A phenylalanine at the end of the target's first long helix sets the character of this site: a broad, flat aromatic ring with greasy neighbors along the same helix and polar loops and strands close by. The target is the HTH LytTR-type domain-containing protein from Phocaeicola, and domains of this family typically bind DNA in bacterial gene regulators. Nothing here was measured in a laboratory; the structures and the binding outcomes are all computed predictions.

Target sequence: MRITLSDQKFLPLFDTIIETHLMNTFNVMPNYLTVSNNTILVRVLDTGIVYISSDGSYTTMKLINGEEYTFSFNLSAFEKIIEQQLKDHASIFIRVGRSLVINSNFIYVININKQELILADTKTSAKFILHVSKEALKVLKSLVEKSII

The phenylalanine is Phe26. Phe10, Leu11, Phe14, Ile18 and Leu22 lie on the same helix, with Asp15 and His21 among them as polar interruptions. Val28 and Pro30 follow in the next loop. Further along the chain, a second helix offers His89, Ser91 and Ile92, and the strand and loop residues from Asn103 to Asp121 expose backbone as well as side chains.

The binder was a minibinder of 74 residues, built as two long helices joined by a short loop around positions 36 to 38. Each step below began from the working design, meaning the best one so far.

Starting binder: SPEEELLSKMIERVERVLRFLSASEREAERKRKETGSLQKRALYAELERNIRAAKEYFQGVLRALEALYEEVRQ

Modelled complex:
């Protein structure tokens, strides 16, 4: 069988296209979320946000270093900011009940009987214990078990 | 035929890439579950999502090449 000159030139170009796609696939960069009001601006890596909670009047963002920042807009508005700025990366943030959005990468323990959700970074000993309804925890546990999150 | 041979070589390359991506996905998952670092965990999770998207892409390319190969072989 005879290999033509065009075959010899096309295959290296095809290999280059594949290699370029692989380079882009493995290029992973952290993403920043910027949240502000009239007096403060917070710029934080998505990986540094543990959860966002609402008390009905205010919404508080809890960071891995233990710091908290509180804003006067509601949880749904916070979710929109996350979606707008983080786009595809927003999927790591999961709504849990009416008052909580969590970073699913931190899920450590879901204890339905105790109504307890533990978010943790096990190597840094950072640990956050949240009180969550049994119903919301049942949904969350199911999502994790099905590898949806 | 020369066309069949070219398509066969292209199919072989895509199959090799898919095997590499599958192995890379397993390794990224292992490292994500192994690390306690929050930042590394999130980066490995994003890497896994990127690898899954790439696998879907190359599976589509493979299907197209296989269809062309069958058409040319007939």
């Amino acid at each position: 069988m005879r290999i033509t000159l065009s075959d010899q030139k096309f295959l290296p170009l095809f290999d280059t296209i594949i290699e370029t796609h692989l380079m882009n696939t493995f290029n992973v960069m952290p993403n920043y979320l910027t949240v502000s009001n009239n007096t403060i601006l917070v710029r934080v890596l998505d990986t540094g946000i543990v959860y966002i909670s609402s008390d009905g009047s205010y919404t508080t963002m809890k960071l891995i270093n233990g710091e908290e920042y509180t804003f006067s807009f509601n949880l749904s508005a916070f979710e929109k900011i996350i979606e707008q700025q983080l786009k595809d990366h927003a999927s790591i943030f999961i709504r849990v009940g009416r008052s909580l959005v969590i970073n699913s990468n931190f899920i450590y323990v879901i204890n339905i009987n105790k109504q307890e959700l533990i978010l943790a970074d096990t190597k840094t000993s950072a640990k956050f214990i949240l009180h969550v309804s049994k119903e919301a925890l049942k949904v969350l546990k199911s999502l994790v078990e099905k590898s949806i999150i | 035929s020369p066309e069949e041979e070219l398509l066969s070589k292209m199919i072989e390359r895509v199959e090799r890439v898919l095997r590499f991506l599958s192995a890379s996905e397993r390794e990224a998952e292992r490292k994500r579950k192994e690390t306690g670092s929050l930042q590394k965990r999130a980066l490995y999770a994003e890497l896994e999502r990127n690898i899954r998207a790439a696998k879907e892409y190359f599976q589509g390319v493979l299907r197209a090449l296989e269809a062309l190969y069958e058409e040319v072989r007939q």

The first step changed arginine 13 to tyrosine, on the binder's first helix. The starting design had no pose the model trusted, so no contact could be assigned to Arg13. The tyrosine version came out behind in the prediction, and the arginine stayed. The new design had no trustworthy pose either, so the contacts cannot explain the loss. What is certain is that the edit removed a positive charge and put an aromatic ring in its place.

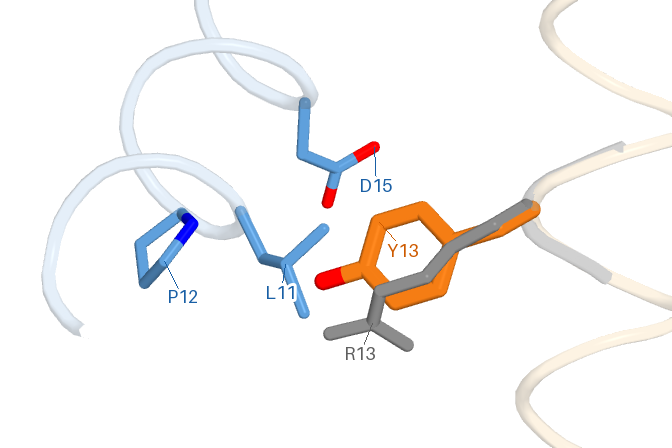
Arginine 13 to tyrosine on the binder, with the old side chain in gray, the new one in orange and target residues Leu11, Pro12 and Asp15 in blue. In every panel, a dashed line is a polar contact in that particular model; the text goes by what most predictions agree on, which may be fewer bonds.

The second step made two edits on the first helix, glutamate 5 to phenylalanine and serine 24 to tyrosine. Neither old residue had a contact that could be relied on. Together the edits were predicted to be neutral, and the working design was left unchanged. Both added an aromatic ring, one of them in place of a negative charge, but with no dependable pose before or after, there was no telling whether either ring met the target.

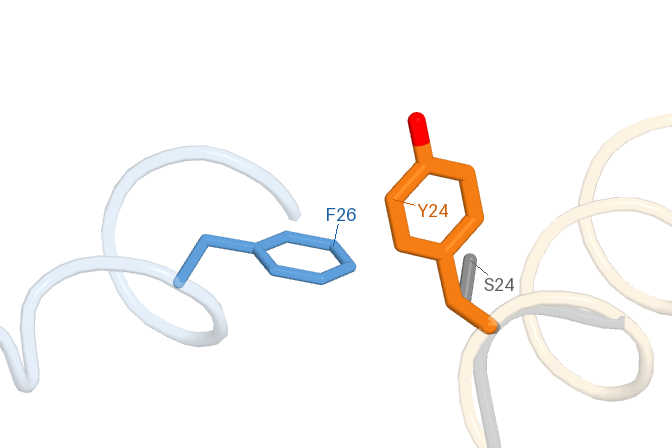
Serine 24 to tyrosine on the binder, near target residue Phe26.

The third step turned to the loop, with leucine 38 to glycine. Leu38 had no assignable contact in the untrusted starting pose. The edit was predicted to be beneficial, and glycine 38 was carried forward. A contact could now be named: the backbone of Gly38 formed a hydrogen bond to the target's Asp121. Glycine has no side chain, so it can bring only its backbone to the target, and the lack of bulk probably helped the loop come close.

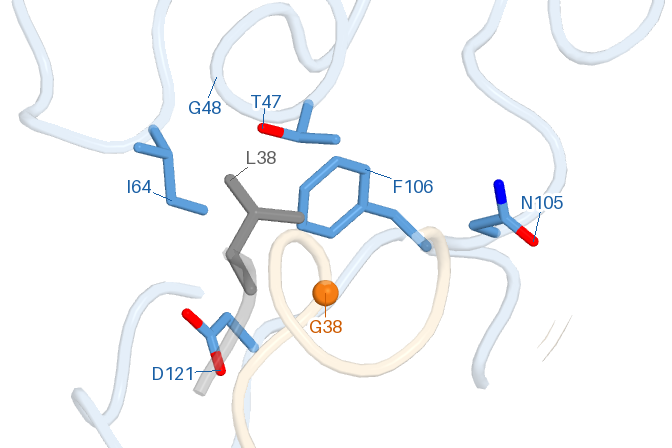
Leucine 38 to glycine in the binder's loop, with target residues Thr47, Gly48, Ile64, Asn105, Phe106 and Asp121.

The fourth step paired valine 17 to alanine, on the first helix, with serine 37 to threonine, in the loop. Val17 had rested against the target's Ile18, while Ser37 made only slight contact with Asp121 and Lys123. The pair came out ahead in the prediction, and both edits joined the working design. Ala17 kept just a trace of contact with Ile18. Thr37, by contrast, lay against Phe106 and Tyr108, its side chain hydrogen-bonded to the backbone of Ala120, and its backbone paired with Thr122. Nearby, Gly38 exchanged its bond to Asp121 for backbone pairing with Asn105, and the backbone of Gln39 took up Asp121 while its side chain reached Ile64. Gly36 lost its backbone pairing with Thr122, and Arg41 lost a side-chain hydrogen bond to the backbone of Asn105. Threonine carries both a hydroxyl and a methyl group, which fits its mix of polar and greasy contacts, but the two edits were never separated, so the gain belongs to the pair.

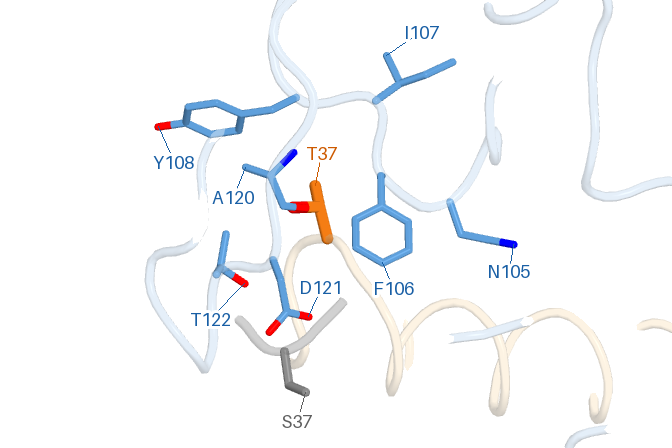
Serine 37 to threonine in the binder's loop, with target residues Asn105, Phe106, Ile107, Tyr108, Ala120, Asp121 and Thr122.

The fifth step changed leucine 21 to histidine. On the first helix, Leu21 was pressed against the target's Leu22 and Phe26. The edit was predicted to weaken binding by a large margin, so leucine stayed. The histidine design no longer gave a pose worth trusting. A likely reason is polarity: histidine is a poorer partner than leucine for two greasy side chains.

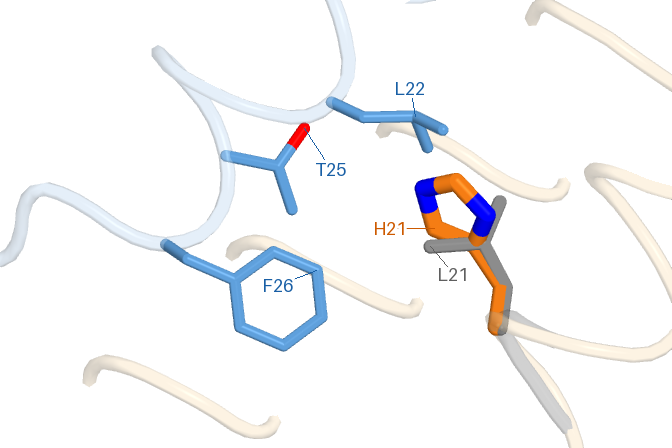
Leucine 21 to histidine on the binder, beside target residues Leu22, Thr25 and Phe26.

The sixth step combined leucine 6 to arginine with methionine 10 to tyrosine, one helical turn apart. Leu6 had covered Leu11 of the target, and Met10 had sat against Phe10 and Phe14. The pair was predicted to be strongly deleterious, and both old residues were kept. Confidence in the pose was lost as well. Placing a charged arginine where leucine had met leucine probably did harm, though this step could not show how much of the damage came from the tyrosine.

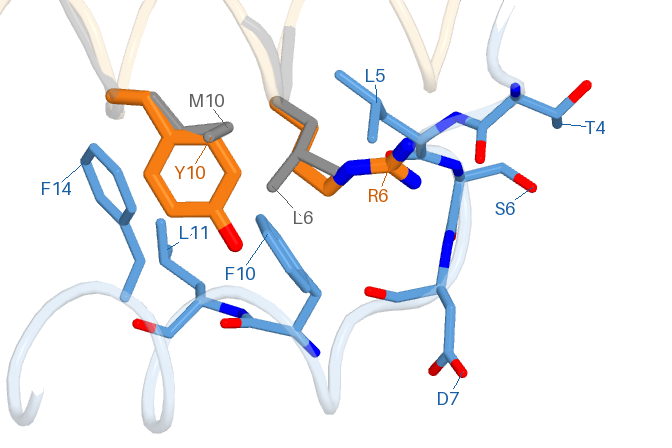
Leucine 6 to arginine and methionine 10 to tyrosine on the binder, around target residues Thr4, Leu5, Ser6, Asp7, Phe10, Leu11 and Phe14.

The seventh step moved to the second helix, with leucine 47 to lysine. Leu47 had filled the space against Phe26 and Val28. The lysine was expected to hurt binding severely, and the working design kept its leucine. The binder shifted on the target, and Lys47 held no lasting contact there. Thr37 lost its contacts with Phe106, Tyr108 and the backbone of Ala120, while Phe58 gained Leu22. A positive charge is likely to be costly among such greasy neighbors.

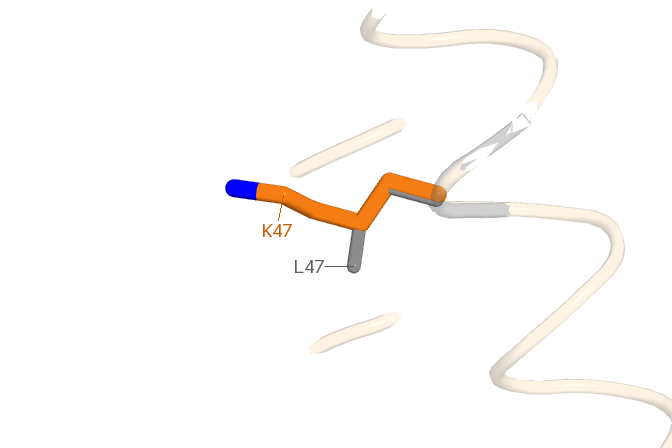
Leucine 47 to lysine on the binder's second helix, where no target residue lies close enough to be drawn.

The eighth step joined phenylalanine 20 to methionine, on the first helix, with aspartate for glutamate 71, near the end of the second. Phe20 had stacked its bulk on Phe26; Glu71 had no lasting contact. The design came out far behind in the prediction, and neither edit was kept. Met20 still reached Phe26 and added Leu22, and Asp71 touched nothing steadily. Leu68 picked up Met1, but Thr37 lost its contact with Tyr108 and its backbone pairing with Thr122. The loss of an aromatic ring beside Phe26 may have mattered, though the edits were tested only together.

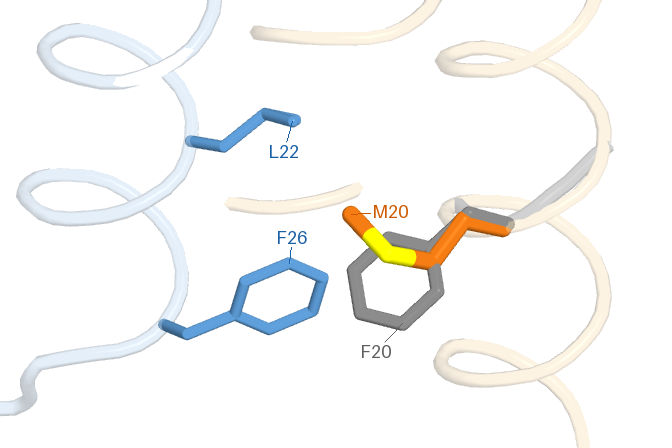
Phenylalanine 20 to methionine on the binder, facing target residues Leu22 and Phe26.

The ninth step returned to methionine 10, this time changing it alone, to isoleucine. Met10 still lay against Phe10 and Phe14. The edit was predicted to bind much worse, and methionine remained. Once more the pose could not be trusted. Isoleucine is as greasy as methionine, so polarity is no explanation; the branched, shorter side chain may simply have fitted less well between the two rings.

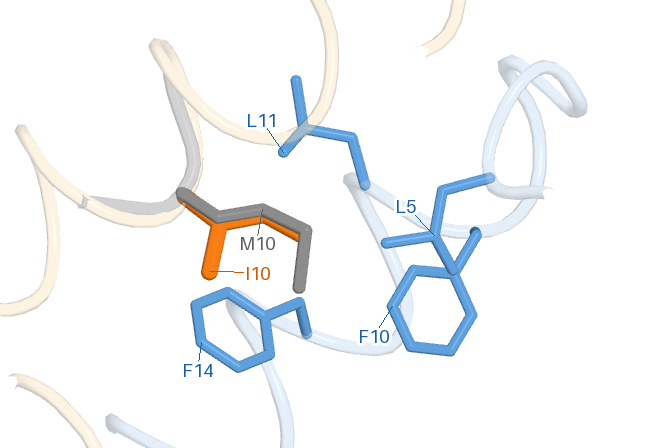
Methionine 10 to isoleucine on the binder, with target residues Leu5, Phe10, Leu11 and Phe14.

The tenth step made two edits on the second helix, leucine 43 to asparagine and arginine 49 to lysine. Leu43 had made light contact with Val28, Pro30 and Thr47, and Arg49 had brushed Asp88 and Ser91. Together they were predicted to weaken binding greatly, so both were dropped. Asn43 touched Met29 and His89 only lightly, Lys49 held nothing steadily, and Thr37 lost Phe106, Tyr108 and its bond to the backbone of Ala120. Swapping a greasy side chain for a polar one at 43 is a plausible cause, but the lysine, which kept the positive charge, was not tested apart from it.

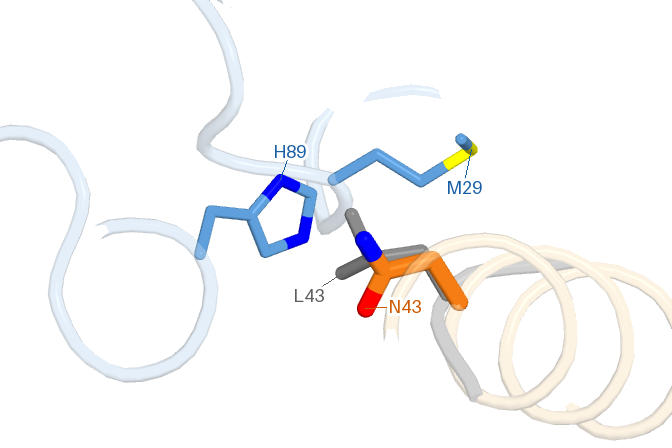
Leucine 43 to asparagine on the binder, near target residues Met29 and His89.

The eleventh step tried a gentler change at position 47, leucine to isoleucine. As before, Leu47 was set against Phe26 and Val28. Even this edit came out far behind in the prediction, and leucine held its place. Ile47 kept both contacts. Phe20 gained Leu22 and the side chain of Gln39 bonded to the backbone of Thr47, but Gln39 left Gly48 and Thr37 lost its backbone pairing with Thr122. With the same size and greasiness and the same two partners, the contacts at 47 do not account for so large a drop; the difference in branching is the only chemical clue.

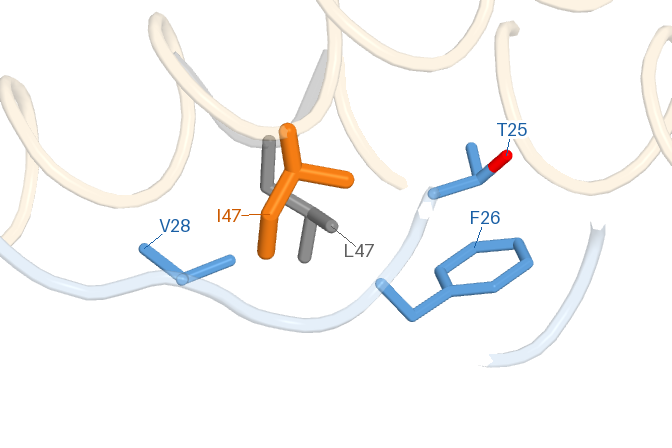
Leucine 47 to isoleucine on the binder, against target residues Thr25, Phe26 and Val28.

The twelfth step changed glutamate 3 to glutamine, near the start of the first helix. Glu3 had no lasting contact with the target. The edit was predicted to be deleterious, and glutamate stayed. Gln3 made no steady contact either, while far away Thr37 lost Phe106, Tyr108 and the backbone of Ala120. The edit removed a negative charge, but nothing at position 3 itself explains the result.

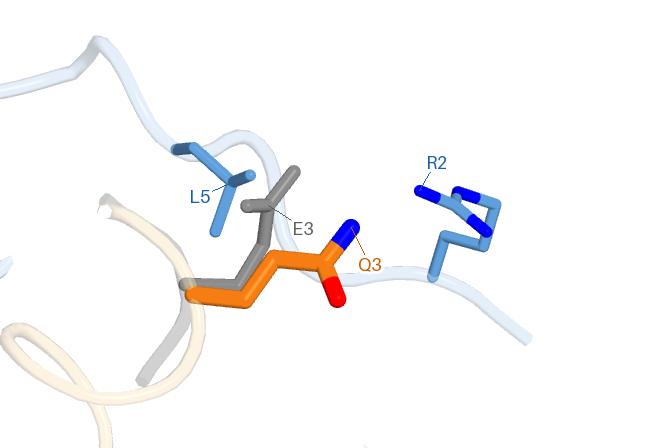
Glutamate 3 to glutamine on the binder, near target residues Arg2 and Leu5.

The thirteenth step was leucine 65 to isoleucine, on the second helix. Leu65 had only grazed Phe14. The isoleucine was predicted to bind worse, and it was not adopted. It grazed Phe14 just as lightly, and the visible change was again at Thr37, which lost the same three partners. The local contacts offer no reason.

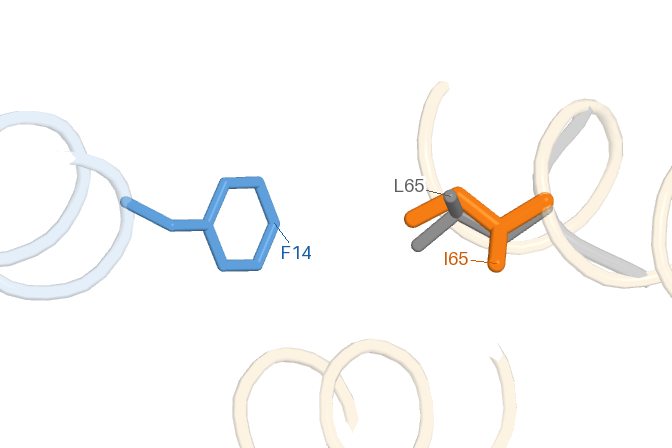
Leucine 65 to isoleucine on the binder, near target residue Phe14.

The fourteenth step paired phenylalanine 58 to leucine with leucine 65 to phenylalanine, so the ring moved from one position to the other. Phe58 had covered Ile18 and His21, and Leu65 had skimmed Phe14. The exchange was expected to hurt badly, and the original arrangement stood. No dependable pose came back. Losing the ring at 58 removed a broad surface from Ile18 and His21, which may be part of the cause, but the bulkier residue at 65 could equally have contributed.

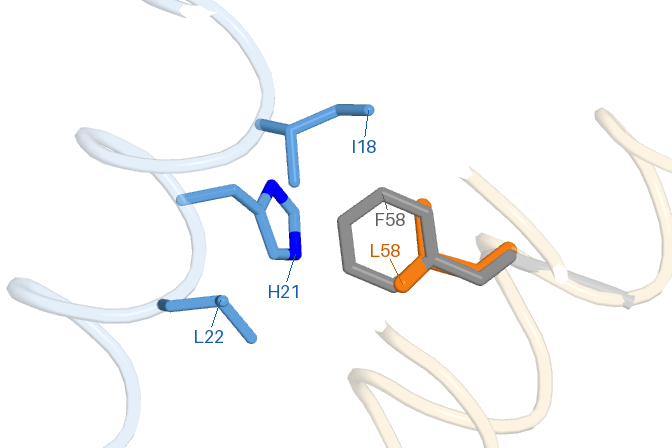
Phenylalanine 58 to leucine on the binder, with target residues Ile18, His21 and Leu22.

The fifteenth step changed leucine 6 to valine, this time on its own. Leu6 had lain over Leu11. The valine was predicted to be strongly deleterious, and leucine was retained. The binder moved, leaving Val6 against Leu5, Ser6 and Gln8 of the target, and Thr37 lost Phe106, Tyr108 and the backbone of Ala120. Valine is greasy too but shorter, so reach is a reasonable suspect.

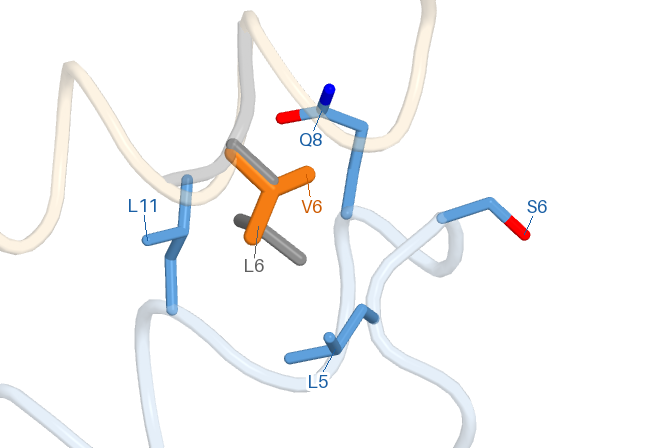
Leucine 6 to valine on the binder, with target residues Leu5, Ser6, Gln8 and Leu11.

The sixteenth step edited both sides of the loop's end, glycine 36 to isoleucine and glutamine 39 to arginine. Gly36 had made faint contact with Thr122. Gln39 had lain along Thr47, Gly48 and Ile64, with its backbone hydrogen-bonded to Asp121. The pair came out far behind in the prediction, and neither was kept. The pose lost its confidence. Both edits added bulk where the binder ran close to the target, and one also added charge; which did the harm is unknown.

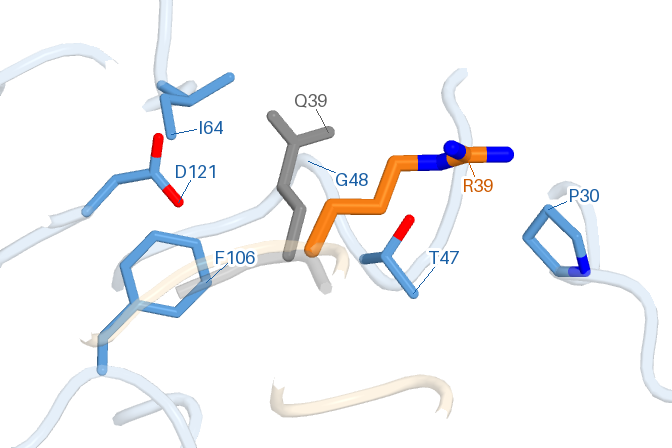
Glutamine 39 to arginine on the binder, around target residues Pro30, Thr47, Gly48, Ile64, Phe106 and Asp121.

The seventeenth step changed leucine 47 to arginine. The leucine still filled its place against Phe26 and Val28. Binding was predicted to weaken greatly, and the leucine was kept. The binder shifted, Arg47 found no steady partner, and Thr37 lost Phe106, Tyr108 and the backbone of Ala120. As with lysine, a positive charge probably suited this greasy spot poorly.

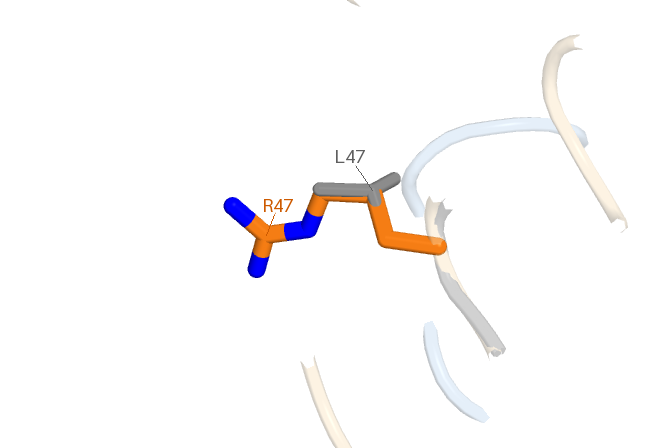
Leucine 47 to arginine on the binder, where no target residue lies close enough to be drawn.

The eighteenth step changed glutamate 46 to leucine, right beside that position on the second helix. Glu46 had leaned on Val28 and His89 and formed a hydrogen bond to His89. The edit was predicted to strengthen binding by a large margin, and leucine 46 entered the working design. Leu46 gave up the hydrogen bond and Val28 but settled against His89 and Ile92, while Arg49 now reached Ser91. A greasy side chain is a better match than a charged one for Ile92, which likely outweighed the lost bond.

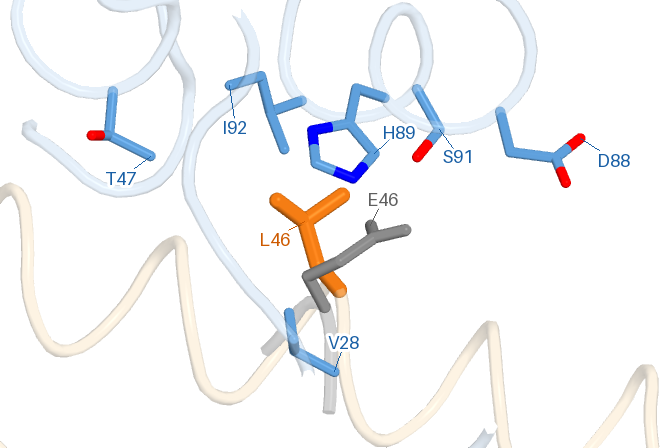
Glutamate 46 to leucine on the binder, with target residues Val28, Thr47, Asp88, His89, Ser91 and Ile92.

The nineteenth step changed tyrosine 57 to glutamine. Tyr57 had rested on His21. The edit made next to no difference in the prediction, and the tyrosine stayed. Gln57 formed a hydrogen bond to His21 instead, and Phe58 gained Leu22. One kind of contact with the histidine seems to have replaced another at little cost.

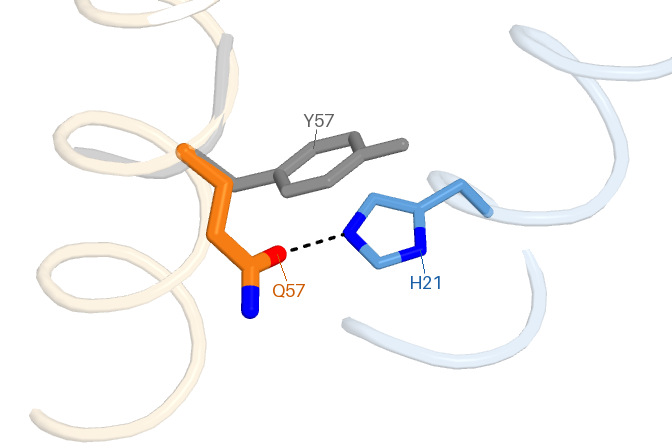
Tyrosine 57 to glutamine on the binder, beside target residue His21.

The best design overall was therefore the one reached with leucine 46. It differed from the start by alanine 17, threonine 37, glycine 38 and leucine 46, was predicted to bind far better, and had a pose the model was confident in.

Final binder: SPEEELLSKMIERVERALRFLSASEREAERKRKETGTGQKRALYALLERNIRAAKEYFQGVLRALEALYEEVRQ

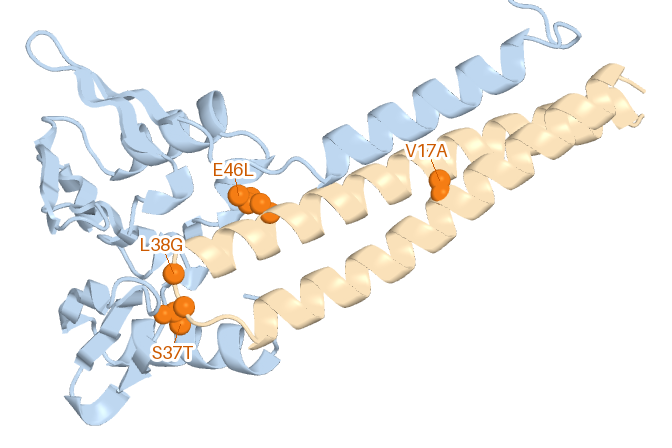
The whole final complex, with the target in pale blue, the binder in pale orange and the side chains that differ from the start as orange spheres.

What the predictions favored for this target was a greasy core with polar contacts around it. On the first helix, Leu6, Met10, Phe20 and Leu21 covered the stretch from Phe10 to Phe26. Leucine at 6, methionine at 10 and leucine at 21 each lost heavily when replaced singly, even by a greasy residue at 6 and 10. Phe20 looked valuable, but its only replacement came with a second edit. On the second helix, Leu47 belonged against Phe26 and Val28: lysine, arginine and even isoleucine were all predicted to be much worse. Leucine at 46 was the clearest single gain, meeting His89 and Ile92.

The loop called for something different. Glycine at 38 was favored by itself, and threonine at 37 came in as part of a favorable pair, binding Ala120 and Thr122 beside Phe106. Gly36 and Gln39 are best left alone, since bulkier replacements failed together. Around the edge, the final design placed Arg13 in a salt bridge with Asp15, which is consistent with the loss seen for tyrosine there, and Arg49 beside Asp88 and Ser91. Position 57 tolerated either tyrosine or glutamine next to His21, so it has room for change.

The main things to avoid are charge or added polarity facing Phe26 and its greasy neighbors, and the assumption that one greasy side chain can stand in for another. Light contact is no proof of freedom either: Glu3 and Leu65 touched little, yet changing each was predicted to cost binding, for reasons the contacts do not show.